A nanobody interface with a DUF6916 domain-containing protein

The starting design was a 125-residue nanobody directed at a DUF6916 domain-containing protein from Undibacterium. All structures and binding outcomes described here were computed, and none was measured.

Target sequence: MNLSAELFQDHLQTSFFIPVQPEEKLELTLNAIQIRPEDQSPYHQFSLFFLCSDELQLQQGSYLLQHSNLPDMQLFLVPVANSGQTYTYQASFTIEKSQLG

Starting nanobody: DVQLVESGGGLVQPGGSLRLSCAASGRTFSIYAMGWFRQAPGKAREFVVAIDRDGSTNDAVSLEGRFTISRDNAKNTVYLQINSLRPEDTAVYYCASDPWTLYGALDFEGFYDYWGQGTLVTVSS

Predicted structure:
């Protein structure tokens, strides 16, 4: 499967899950997608922003994300904001345009 | 480079209305998300309202629809209409711009790379 921003656009405001223990999962909501404007770059660049309202705060790192309508994927998440107990995590992508189908 | 210049702030009475303007220069206005944020004395900056490149708007629910954004691409200008002004609306109002294509929620200030210097709105008590 080729990763692109279009893959995620239909899944805005839906839940992704990170397994944190056997039988326990952390729930993240895909809140926003930010896409670098089209130019002559050979790269398609975009970021996903996830909200999580859990007391558990993720450290920066690679996590398995699960979604009912997407294959499991490993994403590198960076915490970029918090407001009360709501945390925002960013995953950024740089994809060669030649690998998009 | 992008420059954003707010105008239209001032002193108003409670219950009144005010229209703020944000003039943008140095870019193609129609491809950017534009937003308004405000900062009351001693408080964190908070989201007010935004408009995306396609004209869809998103506003802070706590403001009860009293704040309306619009854009005029011919003038490279975005407007904030503020109605039914209350003393708690006293704040410095900032215009902000996201130079990328943004989908989903528009209310995270970290999406916006360009900011104006702000215009003060004071609502007398």
């Amino acid at each position: 499967m080729n990763l692109s921003a279009e893959l995620f656009q239909d899944h805005l405001q839906t839940s992704f899950f990170i397994p944190v223990q056997p039988e326990e999962k952390l729930e993240l909501t895909l809140n926003a997608i930010q896409i670098r404007p089209e130019d002559q770059s050979p790269y398609h660049q975009f970021s996903l922003f996830f909200l999580c309202s859990d007391e558990l705060q993720l450290q920066q790192g690679s996590y398995l994300l699960q979604h009912s309508n997407l294959p499991d994927m490993q994403l590198f998440l960076v915490p970029v904001a918090n407001s009360g107990q709501t945390y925002t995590y960013q995953a950024s992508f740089t994809i060669e345009k030649s690998q998009l189908g | 480079d992008v420059q954003l210049v707010e105008s239209g702030g001032g002193l108003v009475q409670p219950g009144g209305s005010l229209r703020l303007s944000c003039a943008a220069s140095g870019r193609t206005f129609s491809i950017y998300a534009m937003g308004w944020f405000r900062q009351a004395p001693g408080k964190a900056r908070e989201f007010v309202v935004a408009i995306d490149r396609d004209g869809s708007t998103n506003d802070a629910v706590s403001l009860e629809g009293r704040f309306t954004i619009s854009r005029d691409n011919a003038k490279n200008t975005v407007y904030l209409q503020i109605n039914s002004l209350r003393p708690e609306d006293t704040a410095v109002y900032y215009c902000a711009s996201d130079p990328w294509t943004l989908y989903g929620a528009l209310d995270f200030e970290g999406f916006y790379d360009y900011w104006g210097q702000g215009t003060l709105v004071t609502v007398s008590s």

Numbering runs sequentially along each chain. The nanobody engaged the target through CDR3, where Thr101, Tyr103 and Ala105 made main-chain hydrogen bonds to Ile35, Ile33 and Asn31 of a target strand. Nanobody Trp100 lay across target residues Gln34 to Pro37, while Phe108 and Phe111 met the target's Phe49 and its neighbors. Each trial altered the best design so far, called the reference, initially this starting design. Changed residues are always the nanobody's, and the partners named for them are the target's.

1. The first trial combined Y103L, G104R and A105G. Tyr103 had rested against Gln9 and Ile35, Gly104 had grazed Leu12, Asn31 and Ala32, and Ala105 had bonded to Asn31. The calculation strongly disfavored the variant, and no reliable complex emerged. Arginine may not fit where glycine lay so near the strand, although its effect was not isolated.

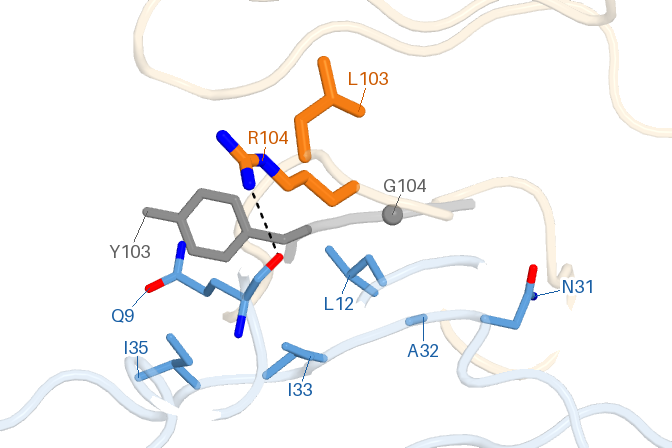
Y103L and G104R near target Gln9, Leu12 and Asn31 to Ile33, with old side chains gray, new ones orange and target residues blue. In every panel, a dashed line is a polar contact in that particular model; only those that persist from model to model count as bonds in the text.

2. T101V and G104I replaced the threonine bonded to Ile35 and the same glycine. Binding was predicted to weaken greatly, with no dependable placement of the nanobody. Since valine is close to threonine in size, crowding at 104 seemed the likelier cause.

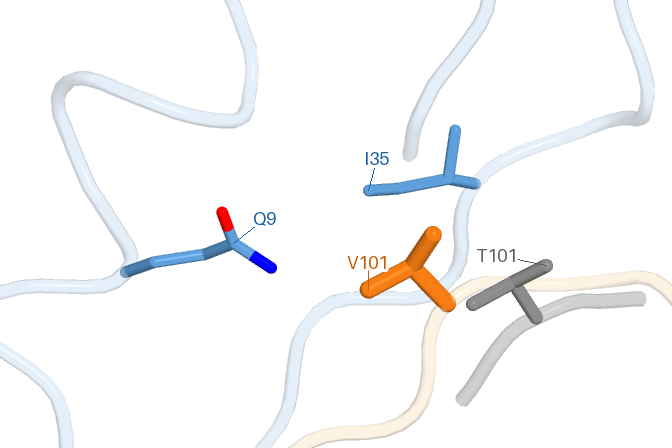
T101V with target Gln9 and Ile35.

3. T101I and Y103I altered residues that held the backbone at Ile35 and Ile33, the tyrosine also touching Gln9 and Ile35. This variant was predicted to bind more tightly and became the reference. Ile103 preserved the tyrosine's contacts, while Ile101 kept its hydrogen bond and added packing against Ile35 and Pro37. Nanobody Trp100 also reached target Gln45. Better coverage of the nonpolar surface around Ile35 plausibly helped.

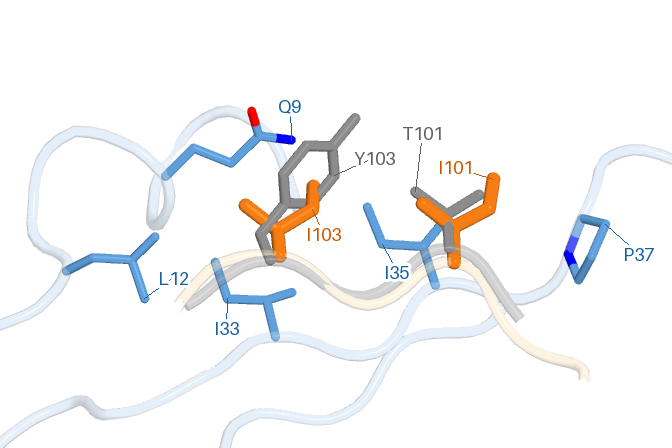
Y103I and T101I among target Gln9, Ile33, Ile35 and Pro37.

4. L102G removed a side chain that now only brushed Ala32, Ile33 and Gln34, and I103Y restored tyrosine beside Gln9 and Ile35. The pair was heavily disfavored by the calculation and yielded no trustworthy pose. Tyrosine had been accommodated originally, so glycine may have made this strand-pairing segment too flexible.

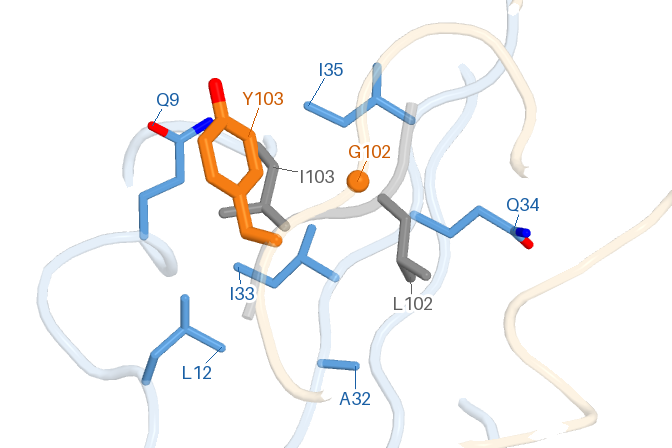
I103Y and L102G near target Gln9 and Ala32 to Ile35.

5. W100F, I103Y and D107P changed the tryptophan spanning Gln34 to Pro37 and Gln45, the isoleucine beside Gln9 and Ile35, and an aspartate skimming Asn31. Much weaker binding was predicted. Tyr103 added Leu12, but the smaller Phe100 missed Pro37 and Gln45, and nanobody Ala105 lost its main-chain pairing with target Asn31, though it still bonded to that residue. Proline may have reshaped the loop.

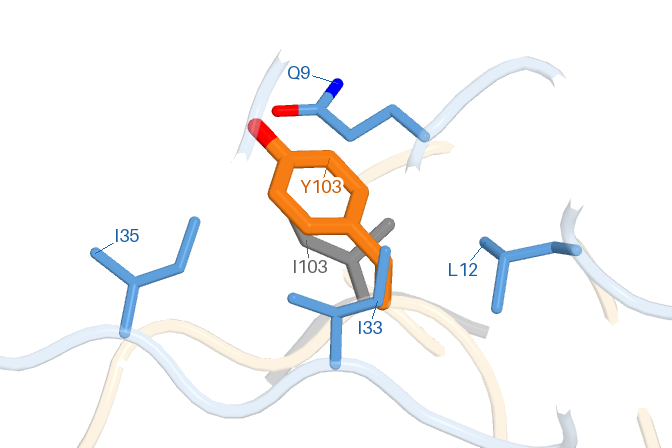
I103Y with target Gln9, Leu12, Ile33 and Ile35.

6. L102I, I103L and F108Y came next. Leu102 had lightly touched the strand, Ile103 had met Gln9 and Ile35, and Phe108 had covered Val80 and Ala81. The calculation favored the combination, which became the reference. Contacts at 102 and 103 changed little, whereas Tyr108 reached Phe49 and hydrogen-bonded to the Val80 backbone. A ring with a polar tip may suit that patch, though the credit could not be divided.

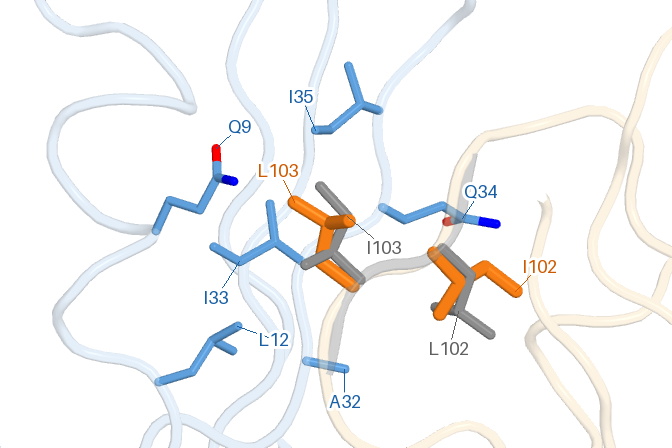
I103L and L102I beside target Gln9 and Ala32 to Ile35.

7. I31T changed a CDR1 residue with no lasting target contact, and D98T replaced an aspartate hydrogen-bonded to Gln34. Together they were predicted to strengthen binding, and both were carried forward. Neither threonine held the target. Nanobody Ile102 and Phe111 now pressed against target Gln34, perhaps offsetting the lost bond, while Trp100 and Ile101 gave up target Gln45 and Pro37, respectively.

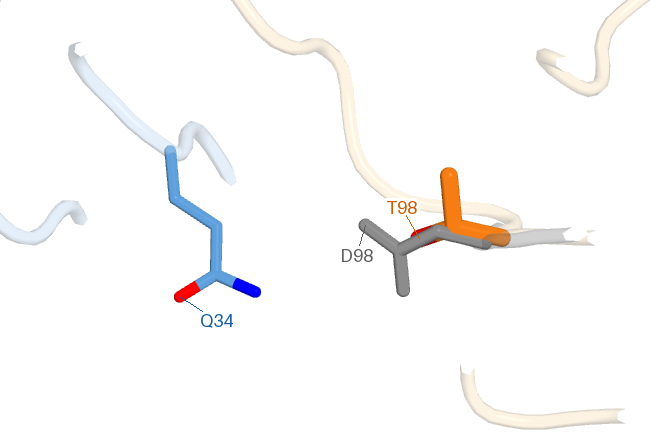
D98T with target Gln34.

8. L103I and Y108H altered the leucine against Gln9 and Ile35 and the tyrosine over Phe49, Val80 and Ala81. The variant was predicted to bind far more weakly. Ile103 exchanged Gln9 for Leu12, His108 retained only Ala81, and nanobody Ala105 lost its bond to target Asn31. Isoleucine had served at 103 earlier, making the smaller, more polar histidine the likelier liability.

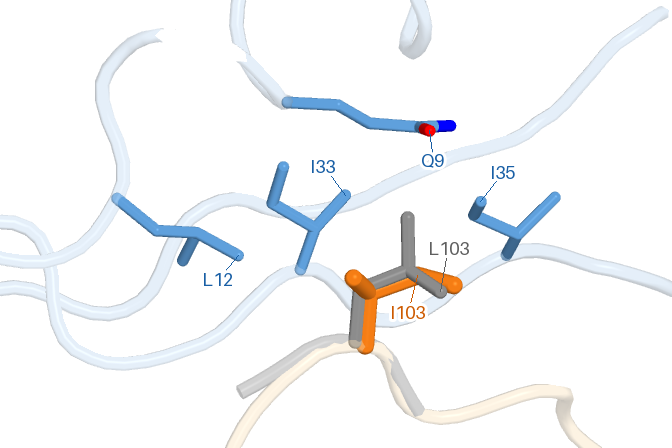
L103I among target Gln9, Leu12, Ile33 and Ile35.

9. L103V shortened the same leucine, while F111E replaced a ring lying against Ala32, Gln34 and Phe49. Predicted binding weakened sharply. Val103 traded Ile35 for Leu12, and Glu111 left Phe49 and scarcely met the strand. A carboxylate probably suited this largely nonpolar surface poorly.

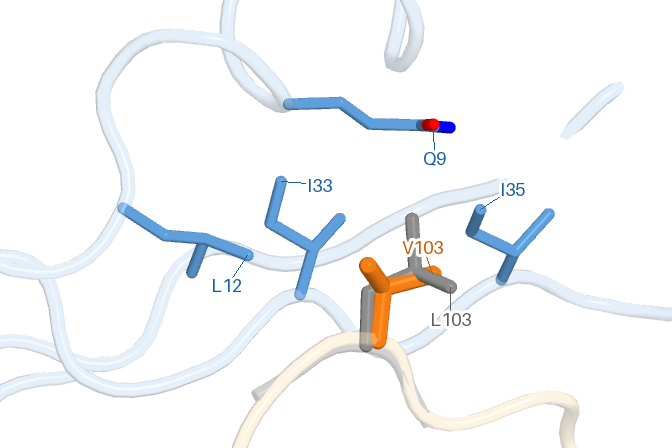
L103V with target Gln9, Leu12, Ile33 and Ile35.

10. W100F, I102D and L103F changed residues touching, respectively, Gln34 to Arg36, Gln34, and Gln9 with Ile35. The calculation strongly disfavored them and could not settle on a complex. Aromatic residues at 100 and 103 had allowed one before, so suspicion fell on aspartate, which is charged and ill suited to strand conformations.

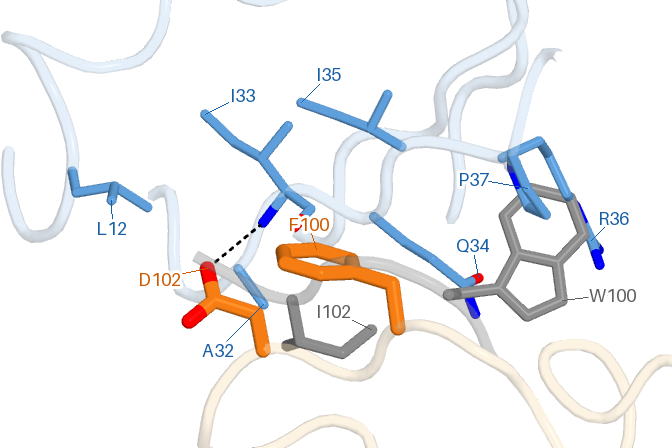
W100F and I102D along target Ala32 to Pro37.

11. A105G, Y108P and F111T replaced the alanine bonded to Asn31 and both rings flanking Phe49. Binding was predicted to be much weaker. Gly105 kept the main-chain bond, but Pro108 touched only Phe49, and Thr111 offered just a backbone hydrogen bond to Gln34. The loss of broad aromatic packing was the probable cost.

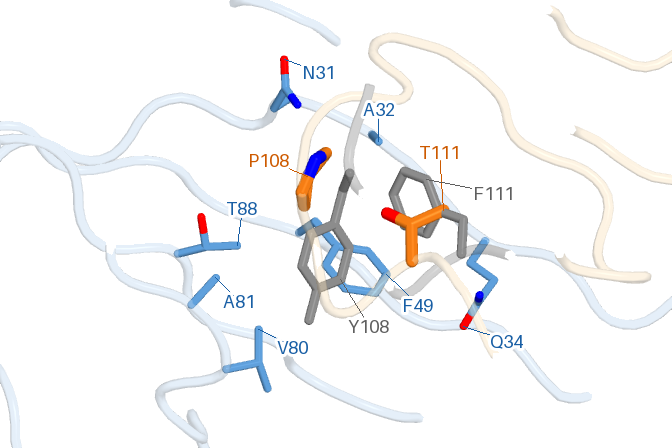
Y108P and F111T near target Ala32, Gln34, Phe49, Val80 and Ala81.

12. S56N and N58E changed CDR2 residues that made no steady contact, and A105S added a hydroxyl to the residue paired with Asn31. The set was favored by the calculation and became the reference. Ser105 kept the same bond and the CDR2 residues stayed off the target, so the contacts did not explain the gain.

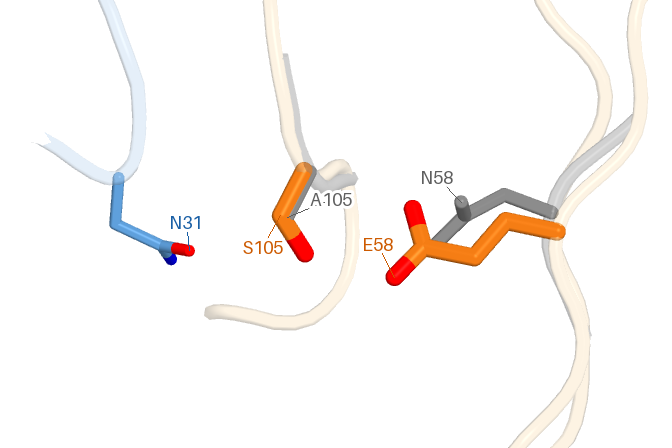
A105S and N58E, shown with target Asn31.

13. I102V trimmed the side chain against Gln34, and Y108D replaced the ring over Phe49, Val80 and Ala81. A large weakening of binding was predicted. Val102 still met Gln34, but Asp108 abandoned its patch for a hydrogen bond to Thr88, which seemingly could not substitute for nonpolar packing.

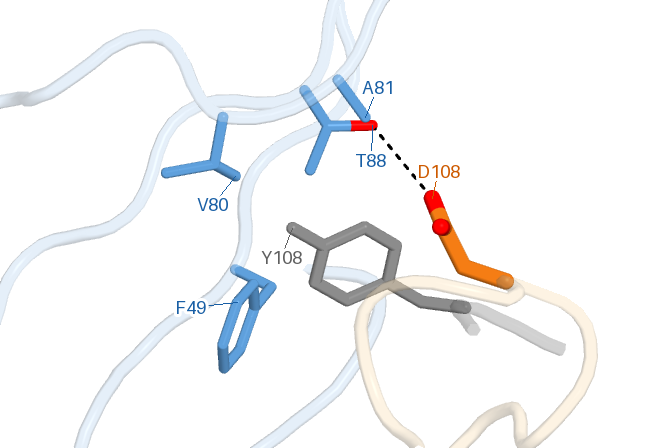
Y108D among target Phe49, Val80, Ala81 and Thr88.

14. I102F enlarged the residue touching Gln34, and S105A returned alanine to the position bonded to Asn31. This variant was predicted to bind more weakly. Both contacts survived, but nanobody Tyr108 lost target Phe49. The bulkier ring may have shifted the loop, though the serine's removal could also have mattered.

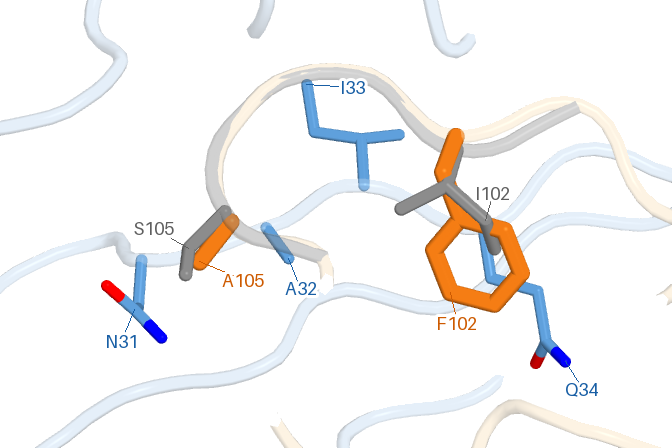
S105A and I102F along target Asn31 to Gln34.

15. L103Q replaced the leucine beside Gln9 and Ile35, again with S105A at the Asn31 contact. Predicted binding was essentially unchanged, and the reference was kept. Gln103 reproduced the leucine's packing and its backbone bond to Ile33, suggesting that this site tolerates a polar tip on a sufficiently long side chain.

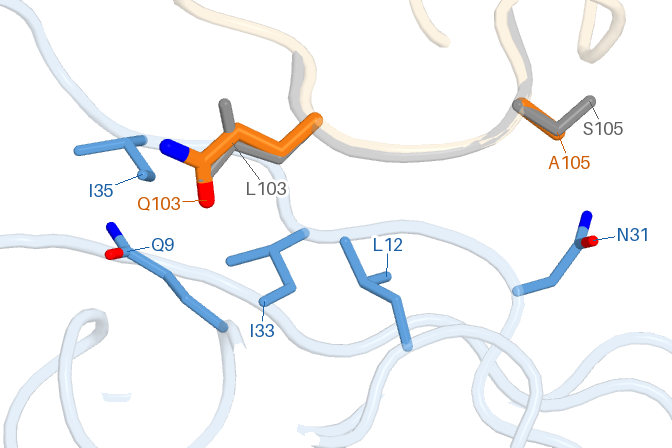
L103Q and S105A with target Gln9, Asn31, Ile33 and Ile35.

16. I101V, G104R and S105G altered the isoleucine holding Ile35, the glycine close to the strand and the serine paired with Asn31. The calculation heavily disfavored the variant, leaving its position uncertain. As in trials 1 and 2, a bulky residue at 104 accompanied the loss of a credible complex, consistent with a shortage of room.

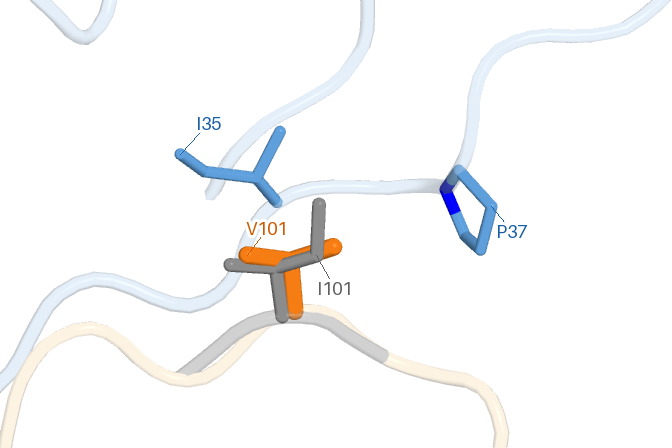
I101V beside target Ile35 and Pro37.

17. I102D, L103S and S105T changed the residues meeting, respectively, Gln34, Gln9 with Ile35, and Asn31. Far weaker binding was predicted, without a reliable arrangement of the chains. Aspartate at 102 was again suspect, although serine may also have been too short to cover Ile35.

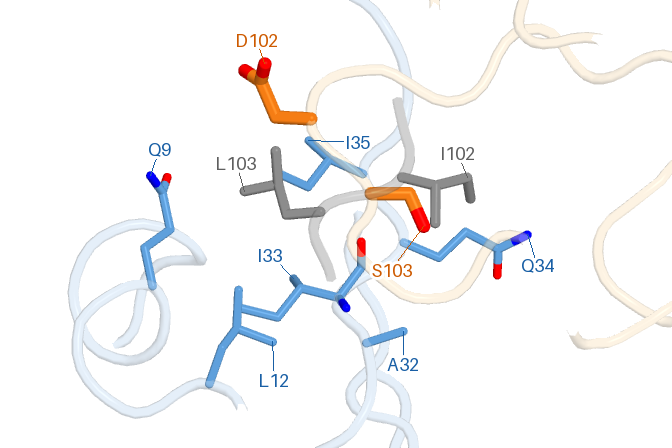
L103S and I102D, laid onto the earlier design's pose, near target Gln9 and Ala32 to Ile35.

18. Y108G removed the ring over Phe49, Val80 and Ala81, and F111I replaced the one against Ala32, Gln34 and Phe49. The changes were predicted to weaken binding. Gly108 made no persistent contact, while Ile111 retained Phe49 and gained a backbone hydrogen bond to Gln34. That remaining nonpolar contact may have limited the loss.

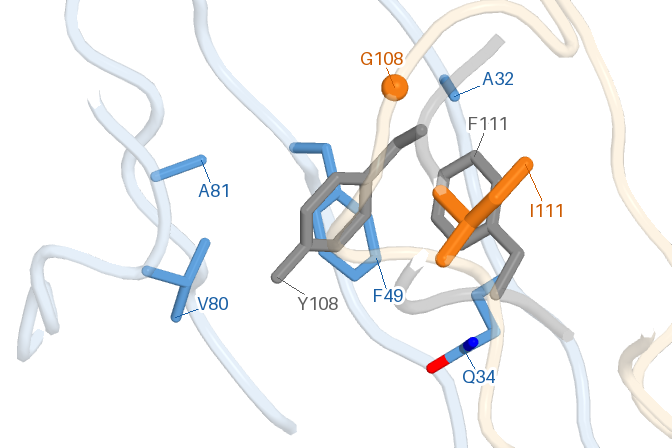
F111I and Y108G near target Ala32, Gln34, Phe49, Val80 and Ala81.

The best design overall was that of trial 12, carrying I31T, S56N, N58E, D98T, T101I, L102I, Y103L, A105S and F108Y. Its interface was modelled with confidence, and it was predicted to bind far more tightly than the starting nanobody.

Final nanobody: DVQLVESGGGLVQPGGSLRLSCAASGRTFSTYAMGWFRQAPGKAREFVVAIDRDGNTEDAVSLEGRFTISRDNAKNTVYLQINSLRPEDTAVYYCASTPWIILGSLDYEGFYDYWGQGTLVTVSS

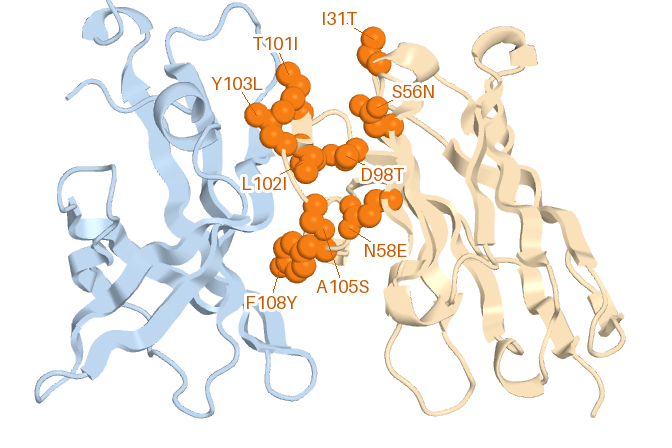
The final complex, with the target pale blue, the nanobody pale orange and side chains differing from the start as orange spheres.

For this target, the predictions favor a loop whose main chain, at nanobody positions 101, 103 and 105, pairs with target Ile35, Ile33 and Asn31. Along that loop they favor tryptophan at 100 over target Gln34 to Arg36, isoleucine at 101 against target Ile35, and a medium aliphatic residue at 102 beside target Gln34. Position 103 takes leucine, isoleucine or glutamine between target Gln9 and Ile35, while 104 is best left as glycine and 105 as serine or alanine. Tyrosine at 108 and phenylalanine at 111 cover the target patch formed by Ala32, Phe49, Val80 and Ala81.

The predictions argue against bulk at 104, glycine or aspartate at 102, and small or charged replacements for the rings at 108 and 111. Because every trial combined changes, these preferences are inferences from recurring patterns.